Tuning a nanobody against a DUF2218 domain-containing protein

The starting design is a 126-residue nanobody that sits against a largely helical surface of its target, a DUF2218 domain-containing protein from Actinomycetes.

Target sequence: MTFVSEGTSATDRAERYGSQLVKHFTHKDLEGSWEDGRGFVRFSAGLASFTAAPDALRLRVEADSEEGVERLRDVVERHLVRFGTRDELTVTWSDSGSEN

Starting nanobody: QVQLVETGGGLVQPGGSLRLSCTASGFTVRDRYMRWVRQAPGKGLEWLSGIIGLSGKTTYADSVKGRFTISRDNAKNTLYLQMNSLQPDDTAVYFCAAEANPDAPVLYGKPIKYYWGQGTQVTVSS

Predicted complex (target, then binder):
């Protein structure tokens, strides 16, 4: 069973922040890439993926457990907020649902 | 030298409340992701709640939202689980656990390791 949560961070610098997130984690030896406004990072608990839109960075986290999704949300949100302190970035998450 | 000790379990009637405590030694609870997990008879481990290290952000499994509250007292190096509106299917051994590395994101590519307490029995029956 896969748990998923989707989030959005309003910014006109989504490409910059998305690539910065992925680069941060790949420098810590996680698998990931950023190409053409889309990217991902594979964590031990699951997968985070990102899409840059003109006015937002879109986020998706998925894991095999509720705990895993909550941990991934927190990791991704904390790093994005820290990177975007000057822009006062925030993340709004929708409630997670299970998917097959 | 790491140790987690759970206390506060016992027998309670349906609708009742219990507060579990988990006292840590060998590390500082503020620095770690910590969690409560339970195991009902004949079942696997079920994650209930977690508290993120320095931020103190709390998370809950849907099955216990609104009834259970995780908290901590950093001065006493102790994690708590307040359990309200208990029902027979809450009967289980309850464990606290702490992520072994305070600053390594356990979610970064490495195996997740936890320190565990020995558990405390909670029994809900009329």
């Amino acid at each position: 069973m896969t748990f998923v949560s989707e989030g959005t961070s309003a910014t006109d610098r989504a490409e910059r922040y998305g690539s910065q997130l992925v680069k941060h984690f790949t420098h810590k030896d996680l698998e990931g890439s950023w190409e053409d406004g889309r990217g991902f990072v594979r964590f031990s608990a699951g997968l985070a993926s990102f899409t840059a839109a003109p006015d937002a960075l879109r986020l998706r986290v998925e894991a095999d457990s509720e705990e895993g999704v909550e941990r991934l949300r927190d990791v991704v949100e904390r790093h994005l907020v820290r990177f975007g302190t000057r822009d006062e970035l925030t993340v709004t998450w929708s409630d997670s649902g299970s998917e097959n | 030298q790491v140790q987690l000790v759970e206390t506060g379990g016992g027998l309670v009637q349906p609708g009742g409340s219990l507060r579990l405590s988990c006292t840590a030694s060998g590390f500082t609870v503020r620095d770690r992701y910590m969690r409560w997990v339970r195991q009902a008879p004949g079942k696997g481990l079920e994650w209930l709640s977690g508290i993120i290290g320095l931020s103190g952000k709390t998370t809950y499994a849907d099955s216990v939202k609104g009834r259970f509250t995780i908290s901590r007292d950093n001065a006493k190096n102790t994690l708590y689980l307040q359990m309200n509106s208990l029902q027979p299917d809450d009967t289980a051994v309850y464990f606290c656990a702490a992520e072994a590395n305070p600053d390594a994101p356990v979610l970064y590519g490495k195996p997740i390791k936890y320190y565990w307490g020995q558990g405390t029995q909670v029994t809900v029956s009329s």

Binder residues Y33 and R35 in CDR1 and W47 in the framework converge on target E67. In CDR2, I52 and T59 rest against target D74 and E70. In CDR3, E99 forms a salt bridge with target R71, L107 lies against target F43 and V75, and Y108 meets target K28.

Every structure and every effect on binding described here is computed, not measured. Numbering runs sequentially along each chain and follows no antibody scheme. All mutations are in the binder, and each variant is built from and compared with the incumbent, the best design so far.

1. Y108V+G109R ranks far worse than the starting design. In CDR3, Y108 leans on target K28, while G109 lies just within reach of target L30, F43 and S44. The variant cannot be placed reliably on the target. Losing the aromatic ring or crowding the glycine's position could each be responsible.

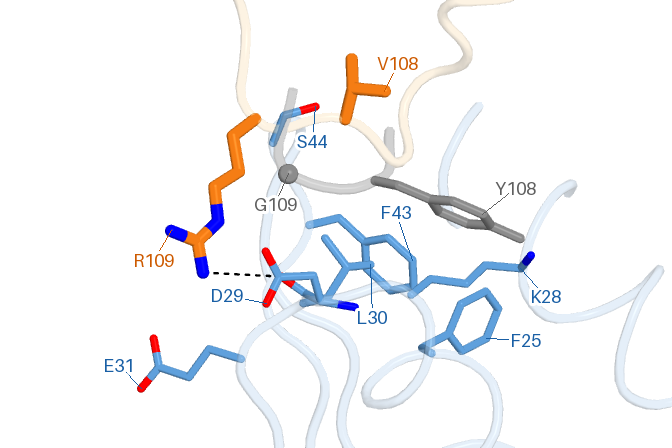
Y108V+G109R near target K28, L30, F43 and S44, with old side chains in gray, new ones in orange and target residues in blue. Throughout, dashed lines are the polar contacts of just the one model drawn; the description keeps to bonds found in a majority of the models.

2. Y114P also ranks far worse. This CDR3 tyrosine only grazes target E67 and R71, yet with proline no convincing complex is predicted. Such light contact hardly explains the loss. Proline restricts the backbone and lacks an amide hydrogen, so it may distort the base of the loop.

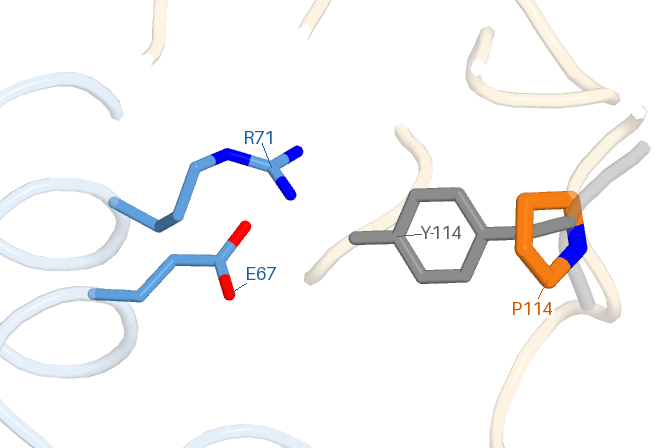
Y114P beside target E67 and R71.

3. With E99R+G109A, the design ranks far worse. Binder E99 pairs with target R71, and arginine would turn that attraction into repulsion, while alanine adds a methyl group close to target S44. No dependable binding mode emerges. Charge reversal is a plausible cause, although the glycine replacement may contribute.

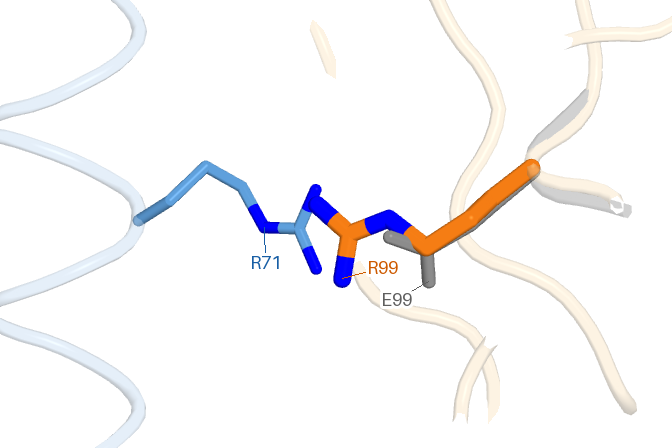
E99R and target R71, with the variant laid onto the earlier design's pose.

4. E99D ranks better and becomes the incumbent. The shorter acid keeps the salt bridge to target R71, and the nanobody shifts. Binder L54 gains a backbone hydrogen bond to target D74 and contact with target E77. Meanwhile, binder Y33 leaves target E67, binder W47 leaves target E66, and binder R35 approaches the like charge of R71. The benefit may come from closer engagement of CDR2.

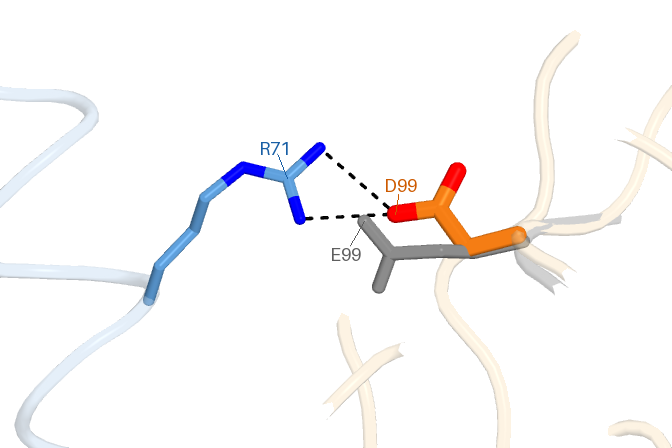
E99D and target R71, with the old binder laid onto the new pose.

5. D31W ranks worse. The CDR1 aspartate scarcely reaches target R78, whereas tryptophan lies against it. Elsewhere, however, the salt bridge between binder R35 and target E67 disappears. Accommodating the large ring may cost more than the added contact returns.

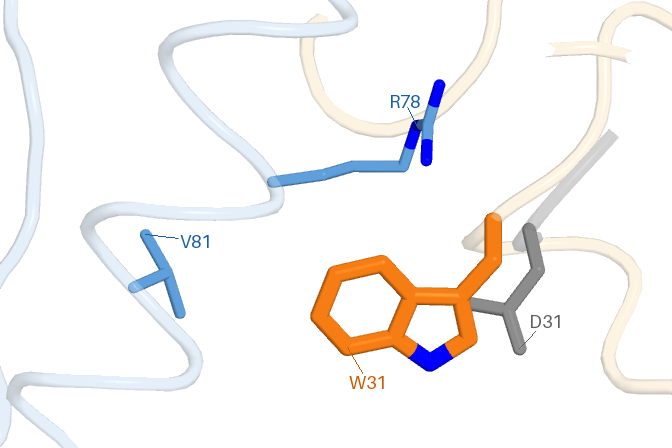
D31W near target R78 and V81.

6. Y33P+S55R ranks better, and both mutations are carried forward. Y33 had rested on target R71 and hydrogen-bonded to its backbone, while proline only brushes it. In CDR2, S55 was marginally in contact with target E77, and its replacement sits near target R73, another positive charge. Binder R35 loses its bridge to target E67, and binder L54 its hydrogen bond to target D74. These contacts do not explain the gain.

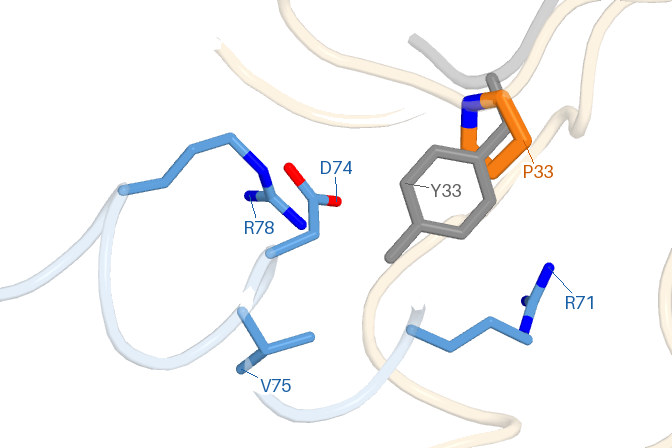
Y33P among target R71, D74, V75 and R78.

7. The pair P102Q+L107I ranks worse. In CDR3, P102 lightly touches target R71, V75 and R78, but glutamine finds no lasting partner. I107 retains leucine's contacts with target F25, L30 and F43 and its backbone hydrogen bond with target S44. Binder D103 gains contact with target V75, while binder K57 loses a salt bridge to target E66. Either mutation might subtly alter the loop's shape.

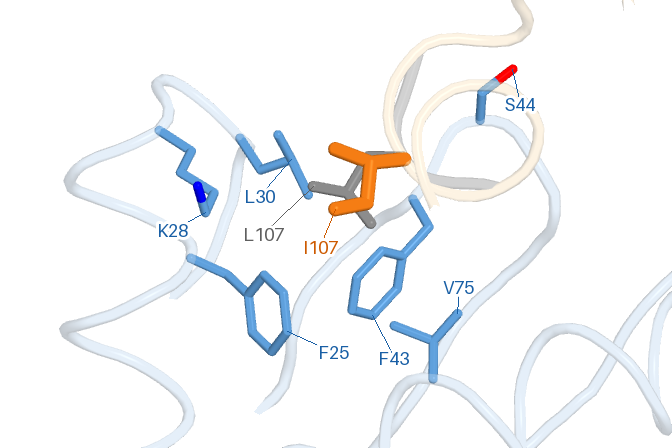
L107I among target F25, L30, F43 and S44.

8. I52N+L107M ranks far worse. Binder I52 spans target E70, R71 and D74, and asparagine trades that packing for a hydrogen bond to E70. M107 keeps leucine's contacts and adds target K28. Salt bridges vanish between binder K57 and target E66 and E70, and between binder D99 and target R71. Even charged residues offer nonpolar surface along their carbon stems, which may suit isoleucine, though its role is not isolated here.

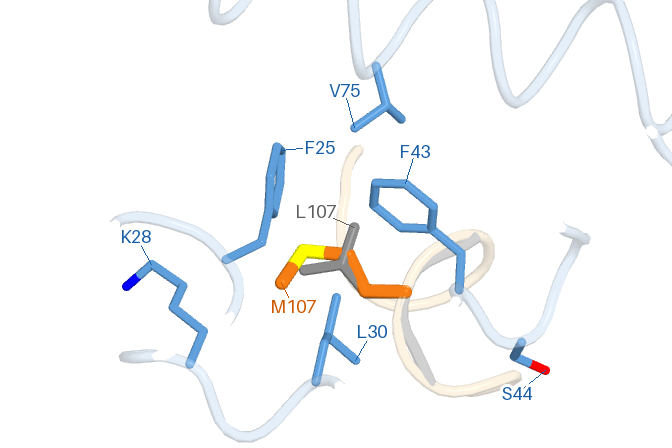
L107M among target F25, K28, L30 and F43.

9. Combining P33Y+L54N gives a variant that ranks far worse. Tyrosine regains its contact with target R71, and binder R55 reaches target W93. However, L54 had been lying across target E77, R78 and V81, whereas asparagine only skims target D74 and E77. Since earlier incumbents tolerate Y33, the loss of leucine's packing is the likelier cause.

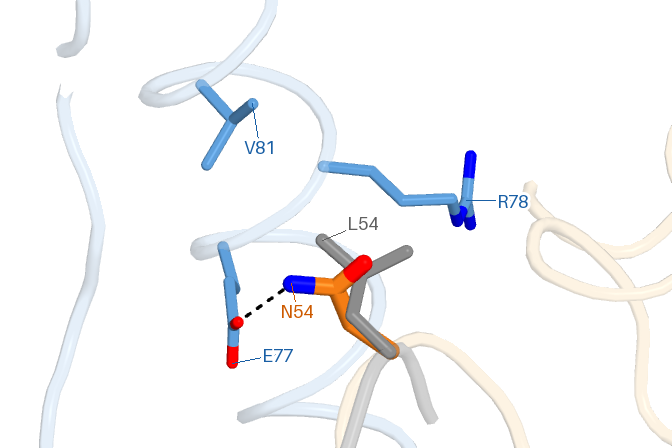
L54N beside target E77, R78 and V81.

10. I112E ranks far worse. This CDR3 isoleucine has only glancing contact with target R71. Glutamate could in principle pair with that arginine, but the variant has no reliably predicted position on the target. An extra acid may repel binder D99 or remove nonpolar support from within the loop.

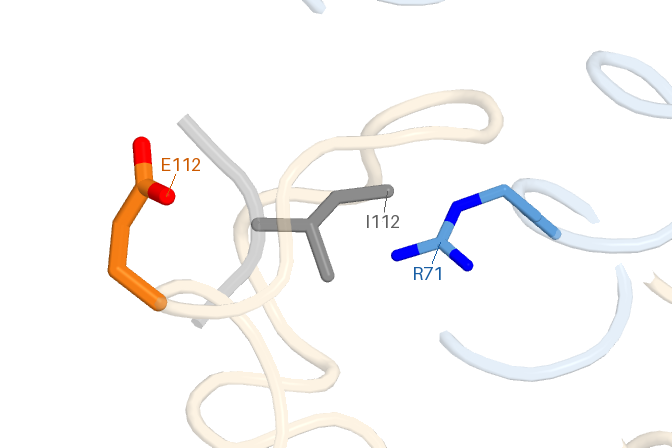
I112E and target R71, with the variant laid onto the earlier design's pose.

11. For I52L+L54V, the ranking is far worse. L52 retains only target D74 from isoleucine's footprint, and V54 retains only target E77 from leucine's. Binder K57 also loses its bridge to target E66. Both mutations preserve nonpolar character, which suggests that reach and branching matter along this helix too.

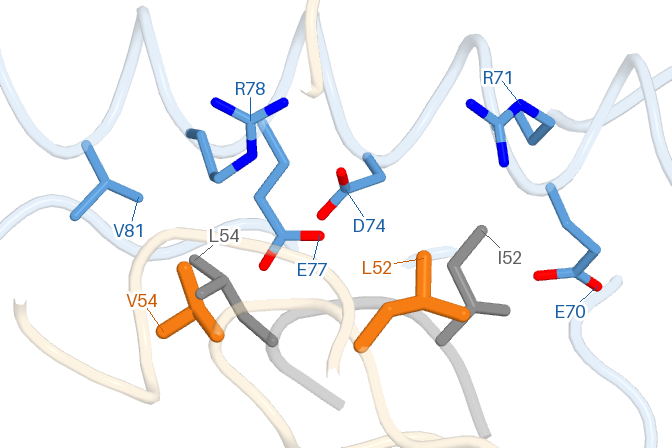
I52L+L54V with target E70, R71, D74, E77, R78 and V81.

12. I112Y ranks about the same, so the incumbent keeps isoleucine. Tyrosine makes fuller contact with target R71 to no evident advantage. Taken with I112E, this suggests that the position accepts a bulky, uncharged side chain much more readily than an acid.

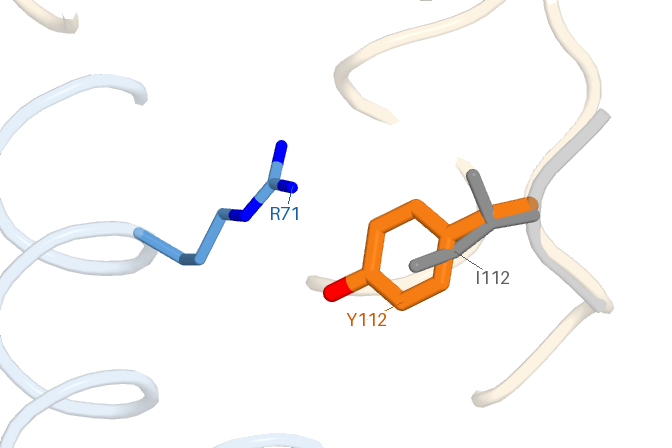
I112Y beside target R71.

13. G53T+L54S ranks far worse. In CDR2, threonine presses against target D74, which glycine hardly touched. S54 makes a backbone hydrogen bond to D74 but gives up leucine's contacts with target E77, R78 and V81. Binder R55 gains a bridge to E77, while binder I52 loses D74 and binder K57 loses its bridge to target E66. The new polar contacts apparently cannot replace the lost packing, and threonine may also displace its neighbor.

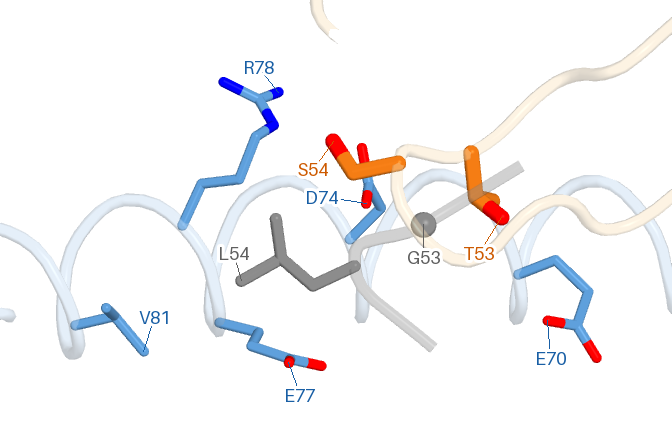
G53T+L54S with target E70, D74, E77, R78 and V81.

14. The variant K57Y+L107F ranks worse. In CDR2, K57 forms salt bridges with target E66 and E70, despite lying near target R73. Tyrosine still touches E70 and hydrogen-bonds to E66, but cannot pair charges. F107 adds target K28 and V75 to leucine's contacts, while binder L54 slips off target V81. The cost could lie in the lost charge or in making room for a ring.

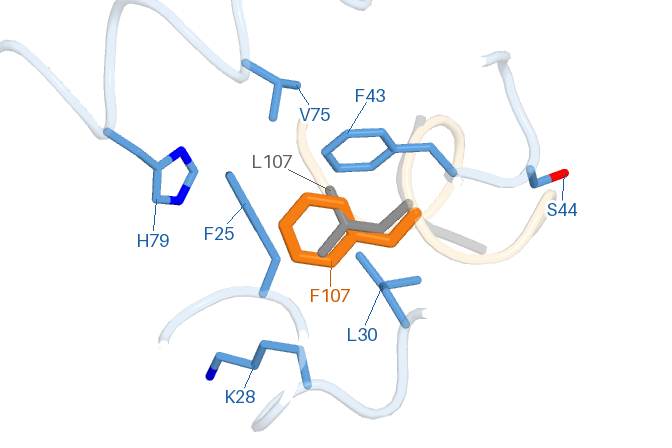
L107F among target F25, K28, L30, F43 and V75.

15. R35K+D99E ranks better and takes over as incumbent. Binder R35 sat close to target R71, whereas lysine makes no persistent target contact, and the restored E99 maintains the bridge to R71. Binder P102 settles against target R78, although binder K57 loses its salt bridges and binder V106 loses target L72. Relief of charge repulsion is a reasonable explanation, but neither mutation is tested alone here. Given variant 4, the preferred length of the acid may depend on its neighbors.

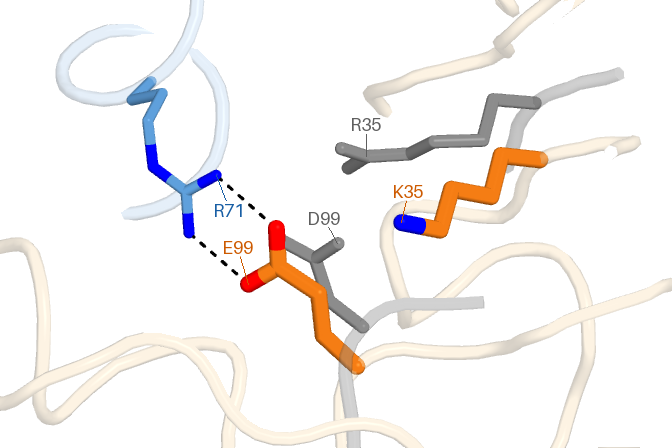
R35K+D99E around target R71.

16. G53V+Y108M ranks far worse. Binder G53 lies at the edge of contact with target D74, while binder Y108 hydrogen-bonds to the backbone of target K28 and rests on target L30. The variant yields no trustworthy arrangement of the chains. Valine may crowd CDR2, and methionine lacks tyrosine's ring and hydroxyl, so either could be at fault.

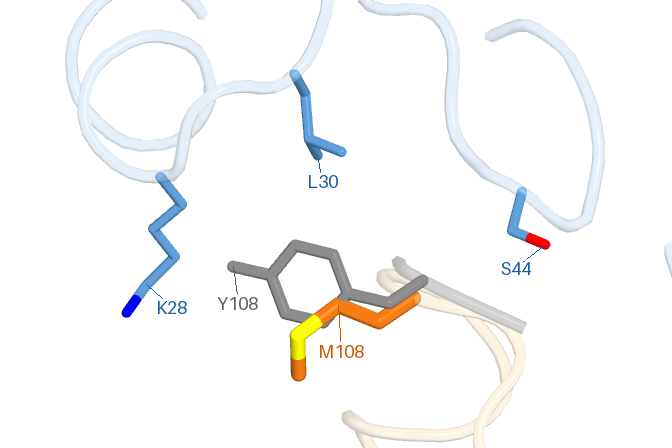
Y108M near target K28, L30 and S44.

17. With L54I+D103E, the design ranks worse. I54 keeps contact with target E77, R78 and V81 and adds a backbone hydrogen bond to target D74. In CDR3, the longer acid exchanges D103's salt bridge to R78 for a hydrogen bond to target H79. Binder R30 and D31 gain polar contacts with R78, and binder R55 bridges to E77, but binder I52 loses target E70 and binder P102 loses R78. The original arrangement around R78 may be the better fit.

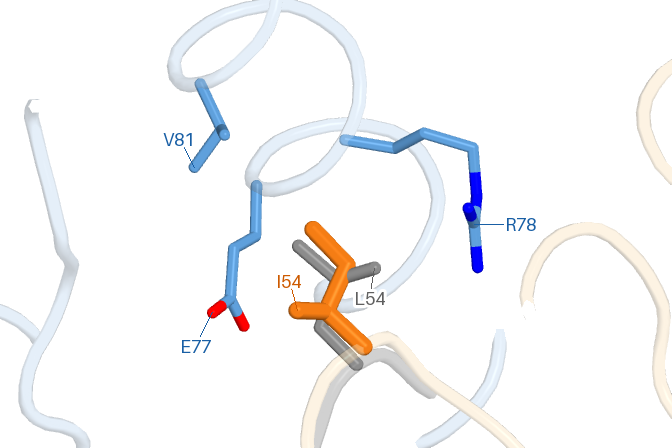
L54I beside target E77, R78 and V81.

The best design overall is variant 15, which ranks far better than the start and has a confidently predicted interface. It carries Y33P+R35K+S55R, with position 99 back at its starting glutamate.

Final nanobody: QVQLVETGGGLVQPGGSLRLSCTASGFTVRDRPMKWVRQAPGKGLEWLSGIIGLRGKTTYADSVKGRFTISRDNAKNTLYLQMNSLQPDDTAVYFCAAEANPDAPVLYGKPIKYYWGQGTQVTVSS

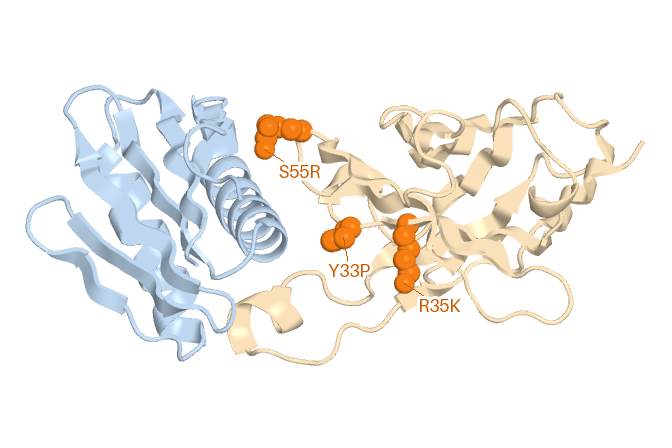
The final complex, with the target in pale blue, the binder in pale orange and side chains that differ from the start as orange spheres.

Against this target, the predictions favor an interface carried by CDR2 and CDR3. Along the target helix from E70 to V81, they favor nonpolar side chains of particular shapes: binder I52 across target E70, R71 and D74, and binder L54 across target E77, R78 and V81. The helix's arginines are met by acids, with binder position 99 pairing with target R71 and binder D103 with target R78, which binder P102 also touches.

Beside the helix, binder V106 and L107 hydrogen-bond, backbone to backbone, with the target loop at S44 and A45. Leucine at 107 fits against target F25, L30 and F43, and tyrosine at 108 engages target K28 and L30. In CDR1, the favored P33 and K35 make little direct contact.

The predictions argue against proline at binder position 114 and glutamate at 112. They also disfavor variants with a positive charge at 99, small or polar residues at 54, asparagine at 52, or replacements for G53 and G109, although that evidence comes from paired mutations. Added bulk and extra contacts do not by themselves improve predicted binding.